The target was the anti-sigma factor antagonist from Mycobacteriales, whose residues appear here without a prefix: MDLLAVEHEVRQDTVVVRAKGDVDSSTVEQLVVHLAAAMQLAATHPARLVVIDLQPVTFFGSAGLNAVLECHEQGMAAGTSVRLVADHGQLLAPIQVTELDRIFEIYPTLAGALRPGKPGEHDLEDVERPR

The starting binder was an antibody Fv, with heavy (H:) and light (L:) chains each numbered sequentially: VH: EVQLVQSGAEVKKPGESLKISCKGSGYSFDDDDMGWVRQMPGKGLEWMGIIFPFISRTRYSPSFQGQVTISADKSITTAYLQWSSLKASDTAMYYCARFNYRYGPGAIDLWGQGTLVTVSS VL: DIVMTQTPLSSPVTLGQPASISCRSSQSVQDNNGNNALSWLQQRPGQPPRLLIYEASNRFSGVPDRFSGSGAGTDFTLKISRVEAEDVGVYYCMQSLQFPATFGGGTKVEIK

Computed backbone of the complex, before any changes:
């Protein structure tokens, strides 16, 4: 019985990796394996995008941060974008304290992370107001 | 037993160097962050900085940036606080503290016993 | 840095009577999910601090139920329903929403 469950699937030409449970030094290898598989799979799709859905995660420590950072660095080298879905303090606080939120593209919802055309959304008003 | 055990009290002179230690045991050292807290005599608590041992990153509170060095050796589950040149104003109690994100956006759930550093001529 | 202000500075209390400690932050310490990044610590004389309350109202393991925390956003309260001799010490609030974590100035609880 694992304290961490990880899976990945293709949605809309995007590879989505979903992690549930605690991401710590004893469990992180499961995430690393799925991230590596996701990066390979994303290279075969025109979006070239991996979304890491961390919403079901209950603990996300330094081991998890390192795994995601390495995935991001591999993506930069390969031309594959990496986006994170993270919405709660147990997940956001360690990212913010390390200043990795300046590197990662973080979305509050999976739907938001799956949208094309970031960072400027086409739904935003284009009306300019005085500065 | 889950604990943080610090090195013993130090009596030093201004200008001397010092490195004090904090050994974590009974938990996975790499999973949690380690910080250092200063308590000047008769005063409150001050956060000095934090180290993320697994990703080899350190971040300092602004008033301590450039004043101390925080480091860790994961192979012996030990964090360090280091001065290159002590001042009399460095006289204080120093605590290592485990910052744990299992408790919301973070709480300090484990403290070392403290290391008293006295700097006097 | 988020400034944490505690009142009172000193709280002399008769054994068995309640004590109440206030903590106010210079800005909200509530995260995007509504969780308050606010802890209460106790430092007994000659000892390191220890965690009493996390997320404003959750008692840490082993903390007696006479300790309770309440509040949200910028205003927080620690209550001791019936002060015992072992409760003598200094109590600190701490925010952990923003780096650096910052502490209140402390409230000394003592028996009068």
């Amino acid at each position: 019985m694992d304290l961490l469950a990880v899976e990945h699937e293709v949605r809309q030409d995007t590879v989505v990796v979903r992690a549930k449970g605690d991401v710590d030094s004893s469990t992180v290898e499961q995430l690393v394996v799925h991230l590596a598989a996701a990066m390979q799979l994303a290279a075969t799709h025109p979006a070239r995008l991996v979304v890491i859905d961390l919403q079901p995660v209950t603990f996300f420590g330094s081991a998890g941060l390192n795994a995601v950072l390495e995935c991001h660095e591999q993506g930069m080298a390969a031309g594959t974008s990496v986006r994170l879905v993270a919405d709660h303090g147990q997940l956001l606080a360690p990212i913010q304290v390390t200043e990795l939120d300046r590197i990662f593209e973080i979305y509050p919802t999976l739907a938001g992370a799956l949208r094309p055309g970031k960072p400027g959304e086409h739904d935003l008003e284009d009306v300019e107001r005085p500065r | 037993e889950v604990q943080l055990v610090q090195s013993g009290a130090e009596v030093k002179k201004p200008g001397e160097s010092l490195k004090i230690s904090c050994k974590g045991s009974g938990y996975s050292f790499d999973d949690d962050d380690m910080g250092w807290v200063r308590q000047m005599p008769g005063k409150g608590l001050e956060w000095m900085g934090i180290i993320f041992p697994f990703i080899s990153r350190t971040r300092y509170s602004p008033s301590f940036q450039g004043q101390v060095t925080i480091s860790a050796d994961k192979s012996i589950t030990t964090a360090y606080l280091q001065w290159s040149s002590l001042k009399a104003s460095d006289t204080a109690m120093y605590y290592c503290a485990r910052f744990n994100y299992r408790y919301g956006p973070g709480a300090i759930d484990l403290w070392g016993q403290g290391t008293l550093v006295t700097v006097s001529s | 840095d988020i400034v944490m202000t505690q009142t009172p500075l000193s709280s002399p209390v008769t054994l068995g009577q309640p004590a109440s400690i206030s903590c106010r932050s210079s800005q909200s310490v509530q995260d995007n999910n509504g969780n308050n990044a606010l802890s209460w610590l106790q430092q007994r004389p000659g000892q390191p601090p220890r965690l009493l309350i996390y997320e404003a109202s959750n008692r840490f393991s082993g903390v007696p139920d006479r300790f309770s925390g309440s509040g949200a956003g910028t205003d927080f309260t620690l209550k001791i329903s019936r002060v015992e001799a072992e409760d003598v010490g200094v109590y600190y609030c701490m925010q952990s929403l923003q780096f650096p974590a910052t502490f209140g100035g402390g409230t000394k609880v003592e028996i009068k």

All structures and binding outcomes were computed rather than measured, each outcome resting on an assessment of the predicted interface.

## Candidate 1

With H:F54→Y + H:I55→Y + H:R57→L + H:G104→A, the antibody was predicted to bind far more loosely than the starting sequence, which remained the working design. In CDR-H2, H:F54 had rested against S62, A63 and N66, and H:I55 against N66 and T98; the other two positions made only marginal contact. Two tyrosines may have crowded this largely helical patch, but the candidate could not be placed reliably on the target.

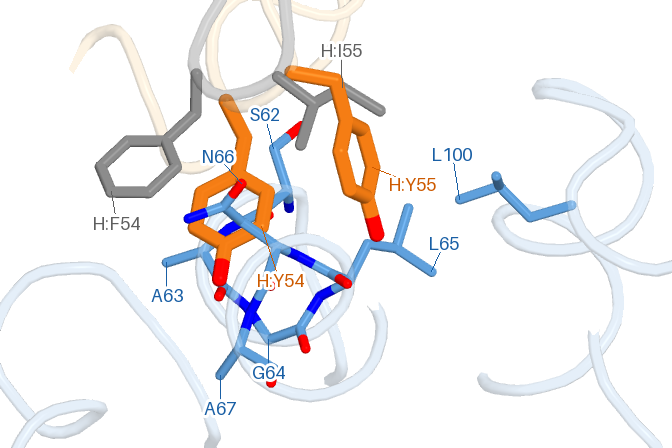
H:I55→Y and H:F54→Y overlaid on the earlier pose near S62, A63 and N66, with old side chains gray, new ones orange and target residues blue. Only one of the repeated predictions is pictured each time, with dashes for its possible hydrogen bonds; the description keeps to bonds found in a majority of the models.

## Candidate 2

The substitutions H:F52→N + H:R57→Y + H:Y101→T + H:G104→K severely compromised predicted affinity. H:F52 had covered V97 and T98, while H:Y101, in CDR-H3, lay against A93 and P94. Exchanging both rings for small polar groups plausibly stripped nonpolar packing from this helix, although no dependable complex emerged to confirm it.

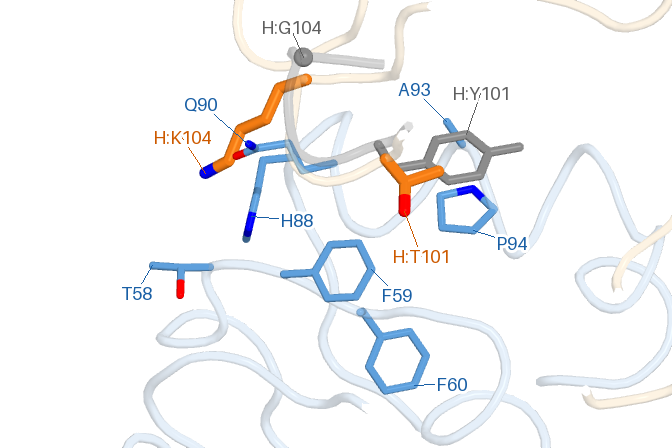
H:Y101→T and H:G104→K overlaid on the earlier pose near F59, Q90, A93 and P94.

## Candidate 3

If H:D30→E + H:Y101→G + L:F99→L were made, binding would be expected to suffer greatly. H:D30 and L:F99 had only grazed S62 and V97, respectively. The glycine was the likeliest cause, since it removed the ring facing A93 and P94 and could loosen the loop, but its effect was not isolated and the binding mode was uncertain.

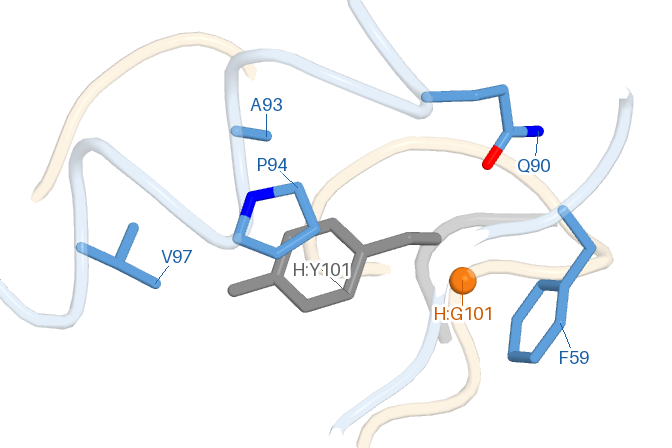
H:Y101→G beside A93, P94 and V97.

## Candidate 4

The modelled outcome of H:Y101→V + L:N33→S + L:F99→W was a large loss of binding. L:N33, in CDR-L1, had hydrogen-bonded to the D87 backbone and leaned on H88. Serine may have been too short to do the same, and valine a poor replacement for the ring at H:101. With no reliable placement, the new contacts were unknown.

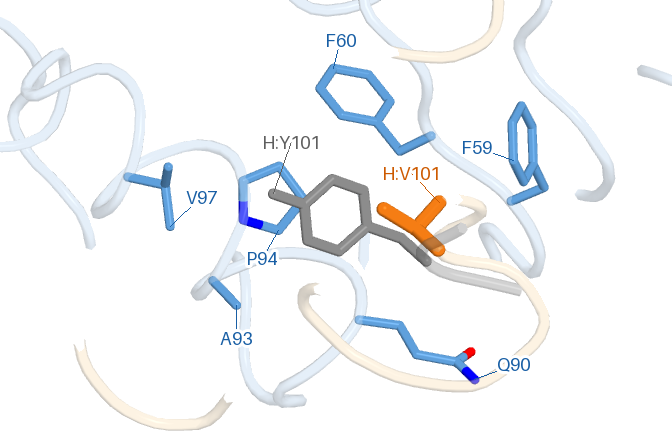
H:Y101→V near F59, A93, P94 and V97.

## Candidate 5

Carrying H:Y101→F + H:R102→V + H:P105→Q + L:N32→F, the modelled complex appeared far less stable than that of the working design. Three CDR-H3 contacts were altered together: H:Y101 with A93 and P94, H:P105 with G89, and H:R102 with F59 and, through its backbone, Q90. L:N32 had scarcely reached L92. The candidate found no convincing orientation, and no single substitution could be blamed.

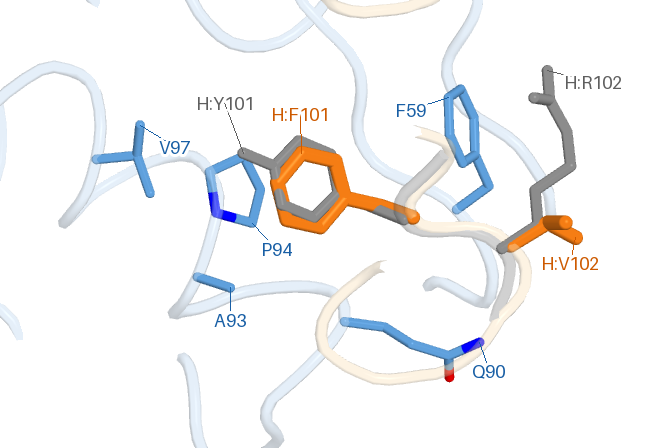
H:Y101→F and H:R102→V overlaid on the earlier pose near F59, Q90 and P94.

## Candidate 6

The predicted change in binding for H:D31→L + H:R59→M + L:N33→S was a steep decrease. H:D31 had hydrogen-bonded to S25, and H:R59 had formed a salt bridge with E99 and a hydrogen bond to the V97 backbone. Leucine and methionine side chains cannot reproduce these interactions, which, with the change opposite D87, may explain why no well-defined complex formed.

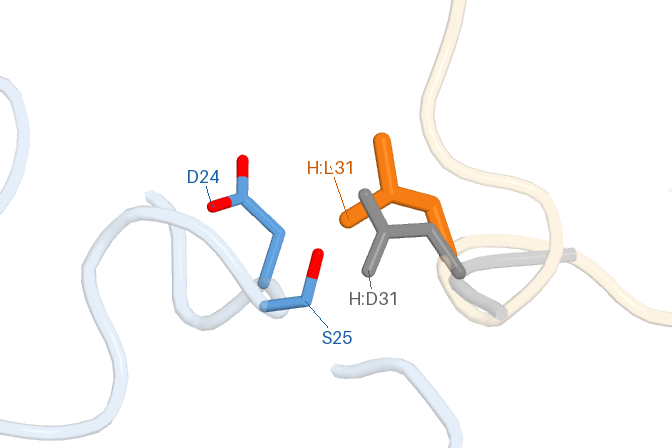
H:D31→L beside D24 and S25.

## Candidate 7

With H:D31→S + H:R59→N + H:R102→L + L:D31→E, the antibody was expected to bind much more loosely. Serine removed a negative charge that had sat close to D24, but any relief was insufficient. Losing the arginines that met E99 and F59 may have mattered more than lengthening L:D31, which only brushed G89. The new arrangement was too uncertain to interpret.

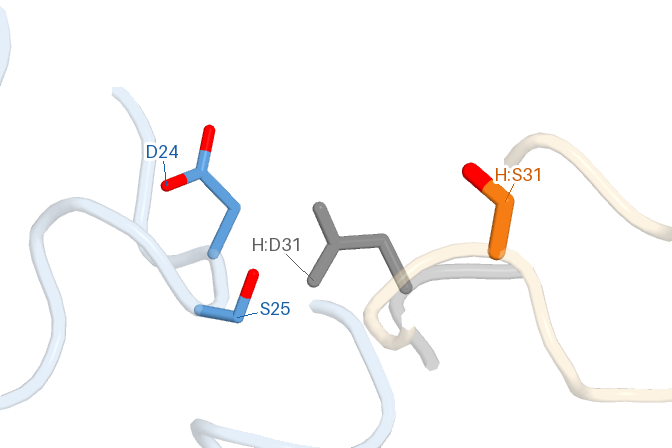
H:D31→S beside D24 and S25.

## Candidate 8

The combination H:D31→S + H:Y101→M + H:G104→S + L:N32→R sharply reduced computed affinity. Serine may not have sustained the hydrogen bonds to S25, and methionine, though hydrophobic, lacks the flat face that had met A93 and P94. The other positions had been peripheral. No trustworthy structure was available to test either explanation.

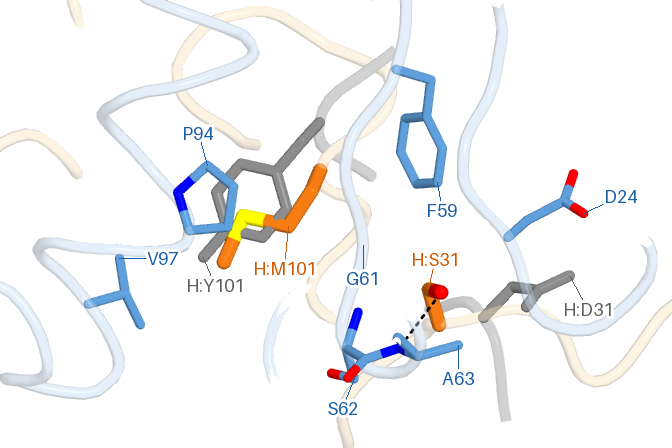
H:D31→S and H:Y101→M with D24, F59, S62, P94 and V97.

## Candidate 9

Were H:F52→Y + H:R57→V + L:F99→I introduced, binding was predicted to be badly impaired. Of these residues, only H:F52 had packed firmly, against V97 and T98. An added hydroxyl might be costly there, and smaller neighbours might have left the patch exposed. The candidate had no secure position on the target, and the old contacts did not clearly explain so large a loss.

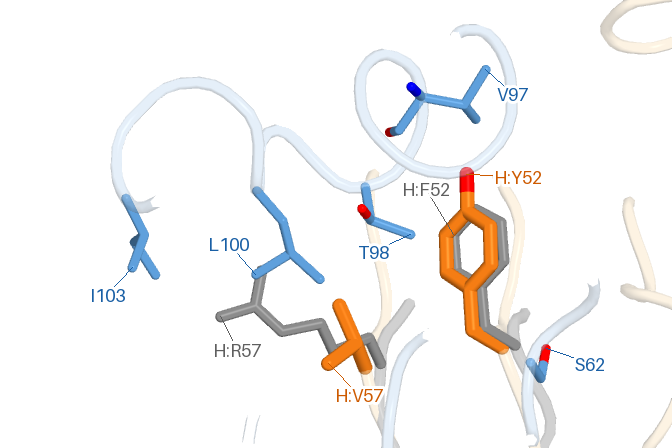
H:F52→Y and H:R57→V near V97, T98, L100 and I103.

## Candidate 10

The computed result of H:D31→E + H:F54→L + H:Y103→R + L:F99→S was a heavy loss of binding. Glutamate kept the charge near D24 while lengthening the side chain that had bonded to S25, and leucine removed the ring lying on S62, A63 and N66. Either could have contributed, as could the changes at the faint Q90 and V97 contacts; the pose remained unresolved.

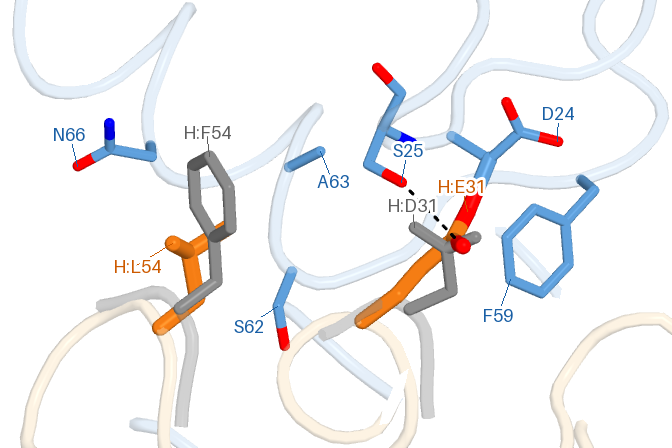
H:D31→E and H:F54→L with D24, S25, S62, A63 and N66.

## Candidate 11

Bearing H:D31→T + H:Y101→Q + H:R102→W + L:D31→S, the predicted complex looked much less stable. A polar amide replaced the ring against A93 and P94, a bulky indole replaced the arginine on F59, and the carboxylate beside S25 disappeared. Disturbing these patches together probably accounted for the absence of a credible pose. The starting sequence was still the working design.

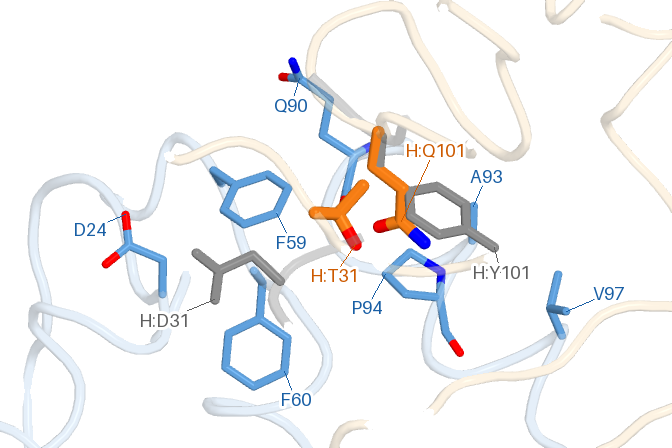
H:Y101→Q and H:D31→T overlaid on the earlier pose near D24, F59, A93 and P94.

## Candidate 12

For H:D33→G + H:M34→I + H:Y101→F + L:N33→Q, predicted binding increased, and this candidate became the working design. H:F101 kept A93 and P94 and also engaged V97, a nonpolar surface well suited to a ring without a hydroxyl. L:Q33 preserved the contacts with D87 and H88. The hydrogen bond from H:D33 to S62 was lost, as was the packing of H:D31 on S25, while H:34 had no steady target contact before or after.

The phenylalanine offered the most visible explanation, but it was not tested alone. It had also been present in candidate 5, so any benefit depended on the accompanying substitutions.

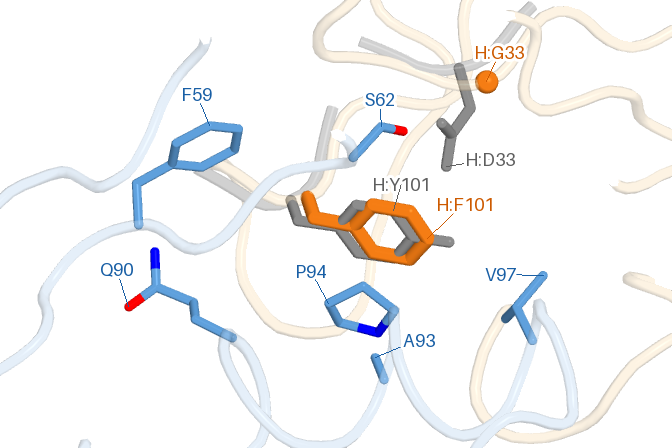
H:Y101→F and H:D33→G with S62, A93, P94 and V97.

## Candidate 13

With H:F52→Q + H:R57→M + H:R102→V, the antibody was predicted to bind far more loosely than the new working design. In that design, H:R57 hydrogen-bonded to the T98 backbone and lay against L100. Methionine could not supply that bond, and the other substitutions removed the ring on V97 and T98 and the long side chain on F59. These losses may have compounded, and no reliable complex was obtained.

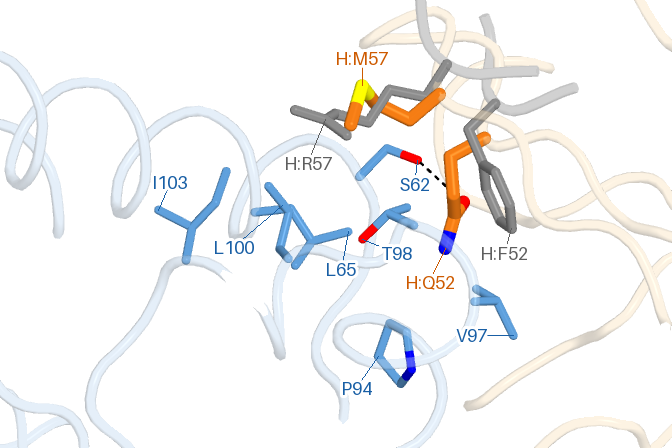
H:F52→Q and H:R57→M near V97, T98 and L100.

## Candidate 14

The substitutions H:S28→D + H:D32→G + H:G104→E lowered predicted affinity and were not retained. H:D28 still hydrogen-bonded to S25, and H:E104 packed against G89 and Q90 and bonded to the Q90 backbone, where glycine had hardly made contact. CDR-H1 gained hydrogen bonds to S62 through H:D30, H:D31 and H:G32, while H:D31 left D24 and lost its bond to the S25 backbone.

The contacts alone did not explain the decline. A more flexible CDR-H1, or the cost of partly burying a glutamate, may have outweighed the new bonds.

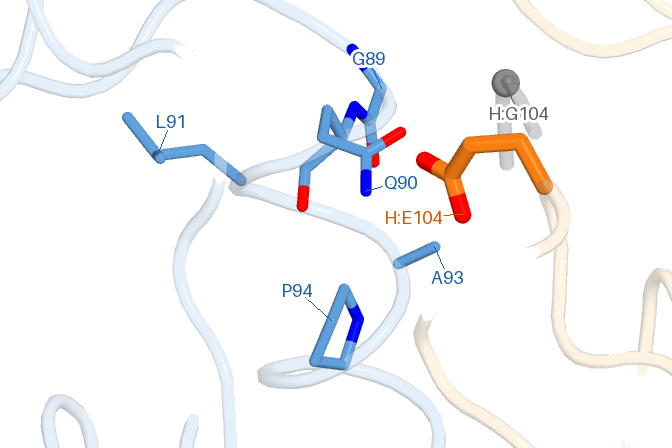
H:G104→E beside G89, Q90 and A93.

## Candidate 15

If H:N100→T + H:P105→L + L:A101→P were made, binding would be expected to improve, and all three were carried into the working design. H:L105 packed against G89, which the proline had by then only skimmed. H:T100 came lightly against F59, and L:101 remained without a steady target contact.

Neighbouring residues adjusted as well: H:R102 gained a salt bridge with D22, the backbone hydrogen bond to Q90 passed from H:R102 to H:F101, and H:D31 regained its packing on S25. This suggested a better-seated CDR-H3, though the credit could not be divided among the substitutions.

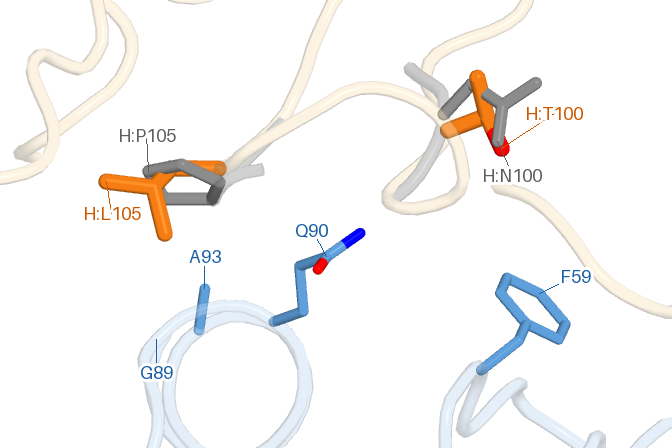
H:P105→L and H:N100→T with F59, G89, Q90 and A93.

## Candidate 16

The predicted outcome of H:F52→Y + H:I55→F + H:G104→H was a large loss of binding, leaving the working design unchanged. H:Y52 retained V97 and T98, H:F55 added S62, L65 and L100 to the isoleucine's contacts, and H:H104 packed against and hydrogen-bonded to Q90. The H:D30 backbone also gained a bond to S62. Nothing in these contacts accounted for the loss, although the larger side chains may have introduced strain or buried polar groups unfavorably.

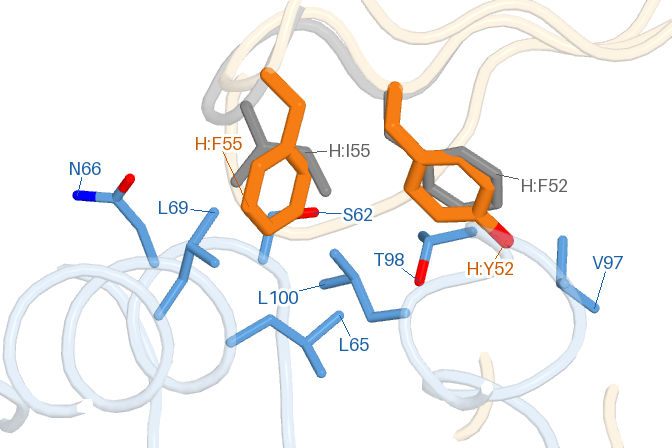
H:I55→F and H:F52→Y near L65, N66, V97, T98 and L100.

## Candidate 17

Carrying H:F52→L + L:N32→D + L:Q33→L, the modelled complex appeared less stable, and the working design was kept. H:L52 held T98 but lost V97, against which H:I50 now packed. L:L33 still met H88, whereas L:D32 gave up slight contacts with L92 and D87, perhaps repelled by the latter. H:D31 also lost its packing on S25 and a backbone hydrogen bond with S62. Leucine may have covered the helix less well than phenylalanine, but the light-chain changes could equally have contributed.

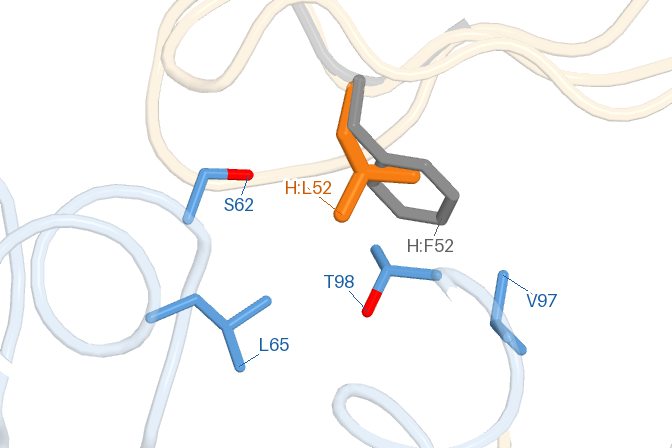
H:F52→L beside V97 and T98.

## The resulting design and the target's preferences

The best design was candidate 15, whose predicted binding was far better than that of the start. It combined H:D33→G + H:M34→I + H:Y101→F + L:N33→Q with H:N100→T + H:P105→L + L:A101→P, and its interface was modelled with confidence.

Its sequence was: VH: EVQLVQSGAEVKKPGESLKISCKGSGYSFDDDGIGWVRQMPGKGLEWMGIIFPFISRTRYSPSFQGQVTISADKSITTAYLQWSSLKASDTAMYYCARFTFRYGLGAIDLWGQGTLVTVSS VL: DIVMTQTPLSSPVTLGQPASISCRSSQSVQDNQGNNALSWLQQRPGQPPRLLIYEASNRFSGVPDRFSGSGAGTDFTLKISRVEAEDVGVYYCMQSLQFPPTFGGGTKVEIK

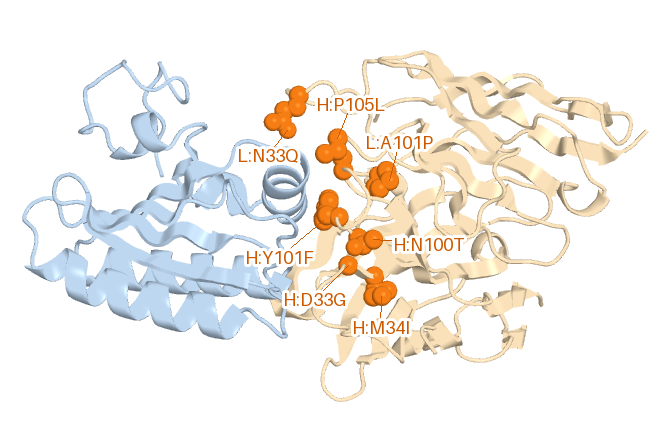
The whole final complex, with the target pale blue, the binder pale orange and side chains that differ from the start as orange spheres.

The predictions favored nonpolar cover for the target's helical surfaces: phenylalanine at H:101 against A93, P94 and V97, at H:52 against V97 and T98, and at H:54 against S62, A63 and N66. Aliphatic side chains completed this cover, with H:I55 on N66 and T98 and H:L105 on G89.

Around it, they favored polar residues matched to the target's loops. H:R102 paired with D22 and D24 while resting on F59, H:R59 paired with E99, and H:R57 and H:R59 bonded to the backbone at T98 and V97, respectively. Short hydrogen-bonding side chains at H:28 and H:31 held S25, and L:Q33 lay against H88.

The predictions disfavored every combination that removed the ring at H:101, replaced H:F52, H:F54, H:D31 or one of these arginines, put an aromatic residue at H:55, or gave H:G104 a side chain. Because substitutions always came in groups, each positional preference remained an inference. Overall, the predictions favored preserving the aromatic core and its charged rim while adjusting nearby loop residues, and additional contacts alone did not ensure tighter modelled binding.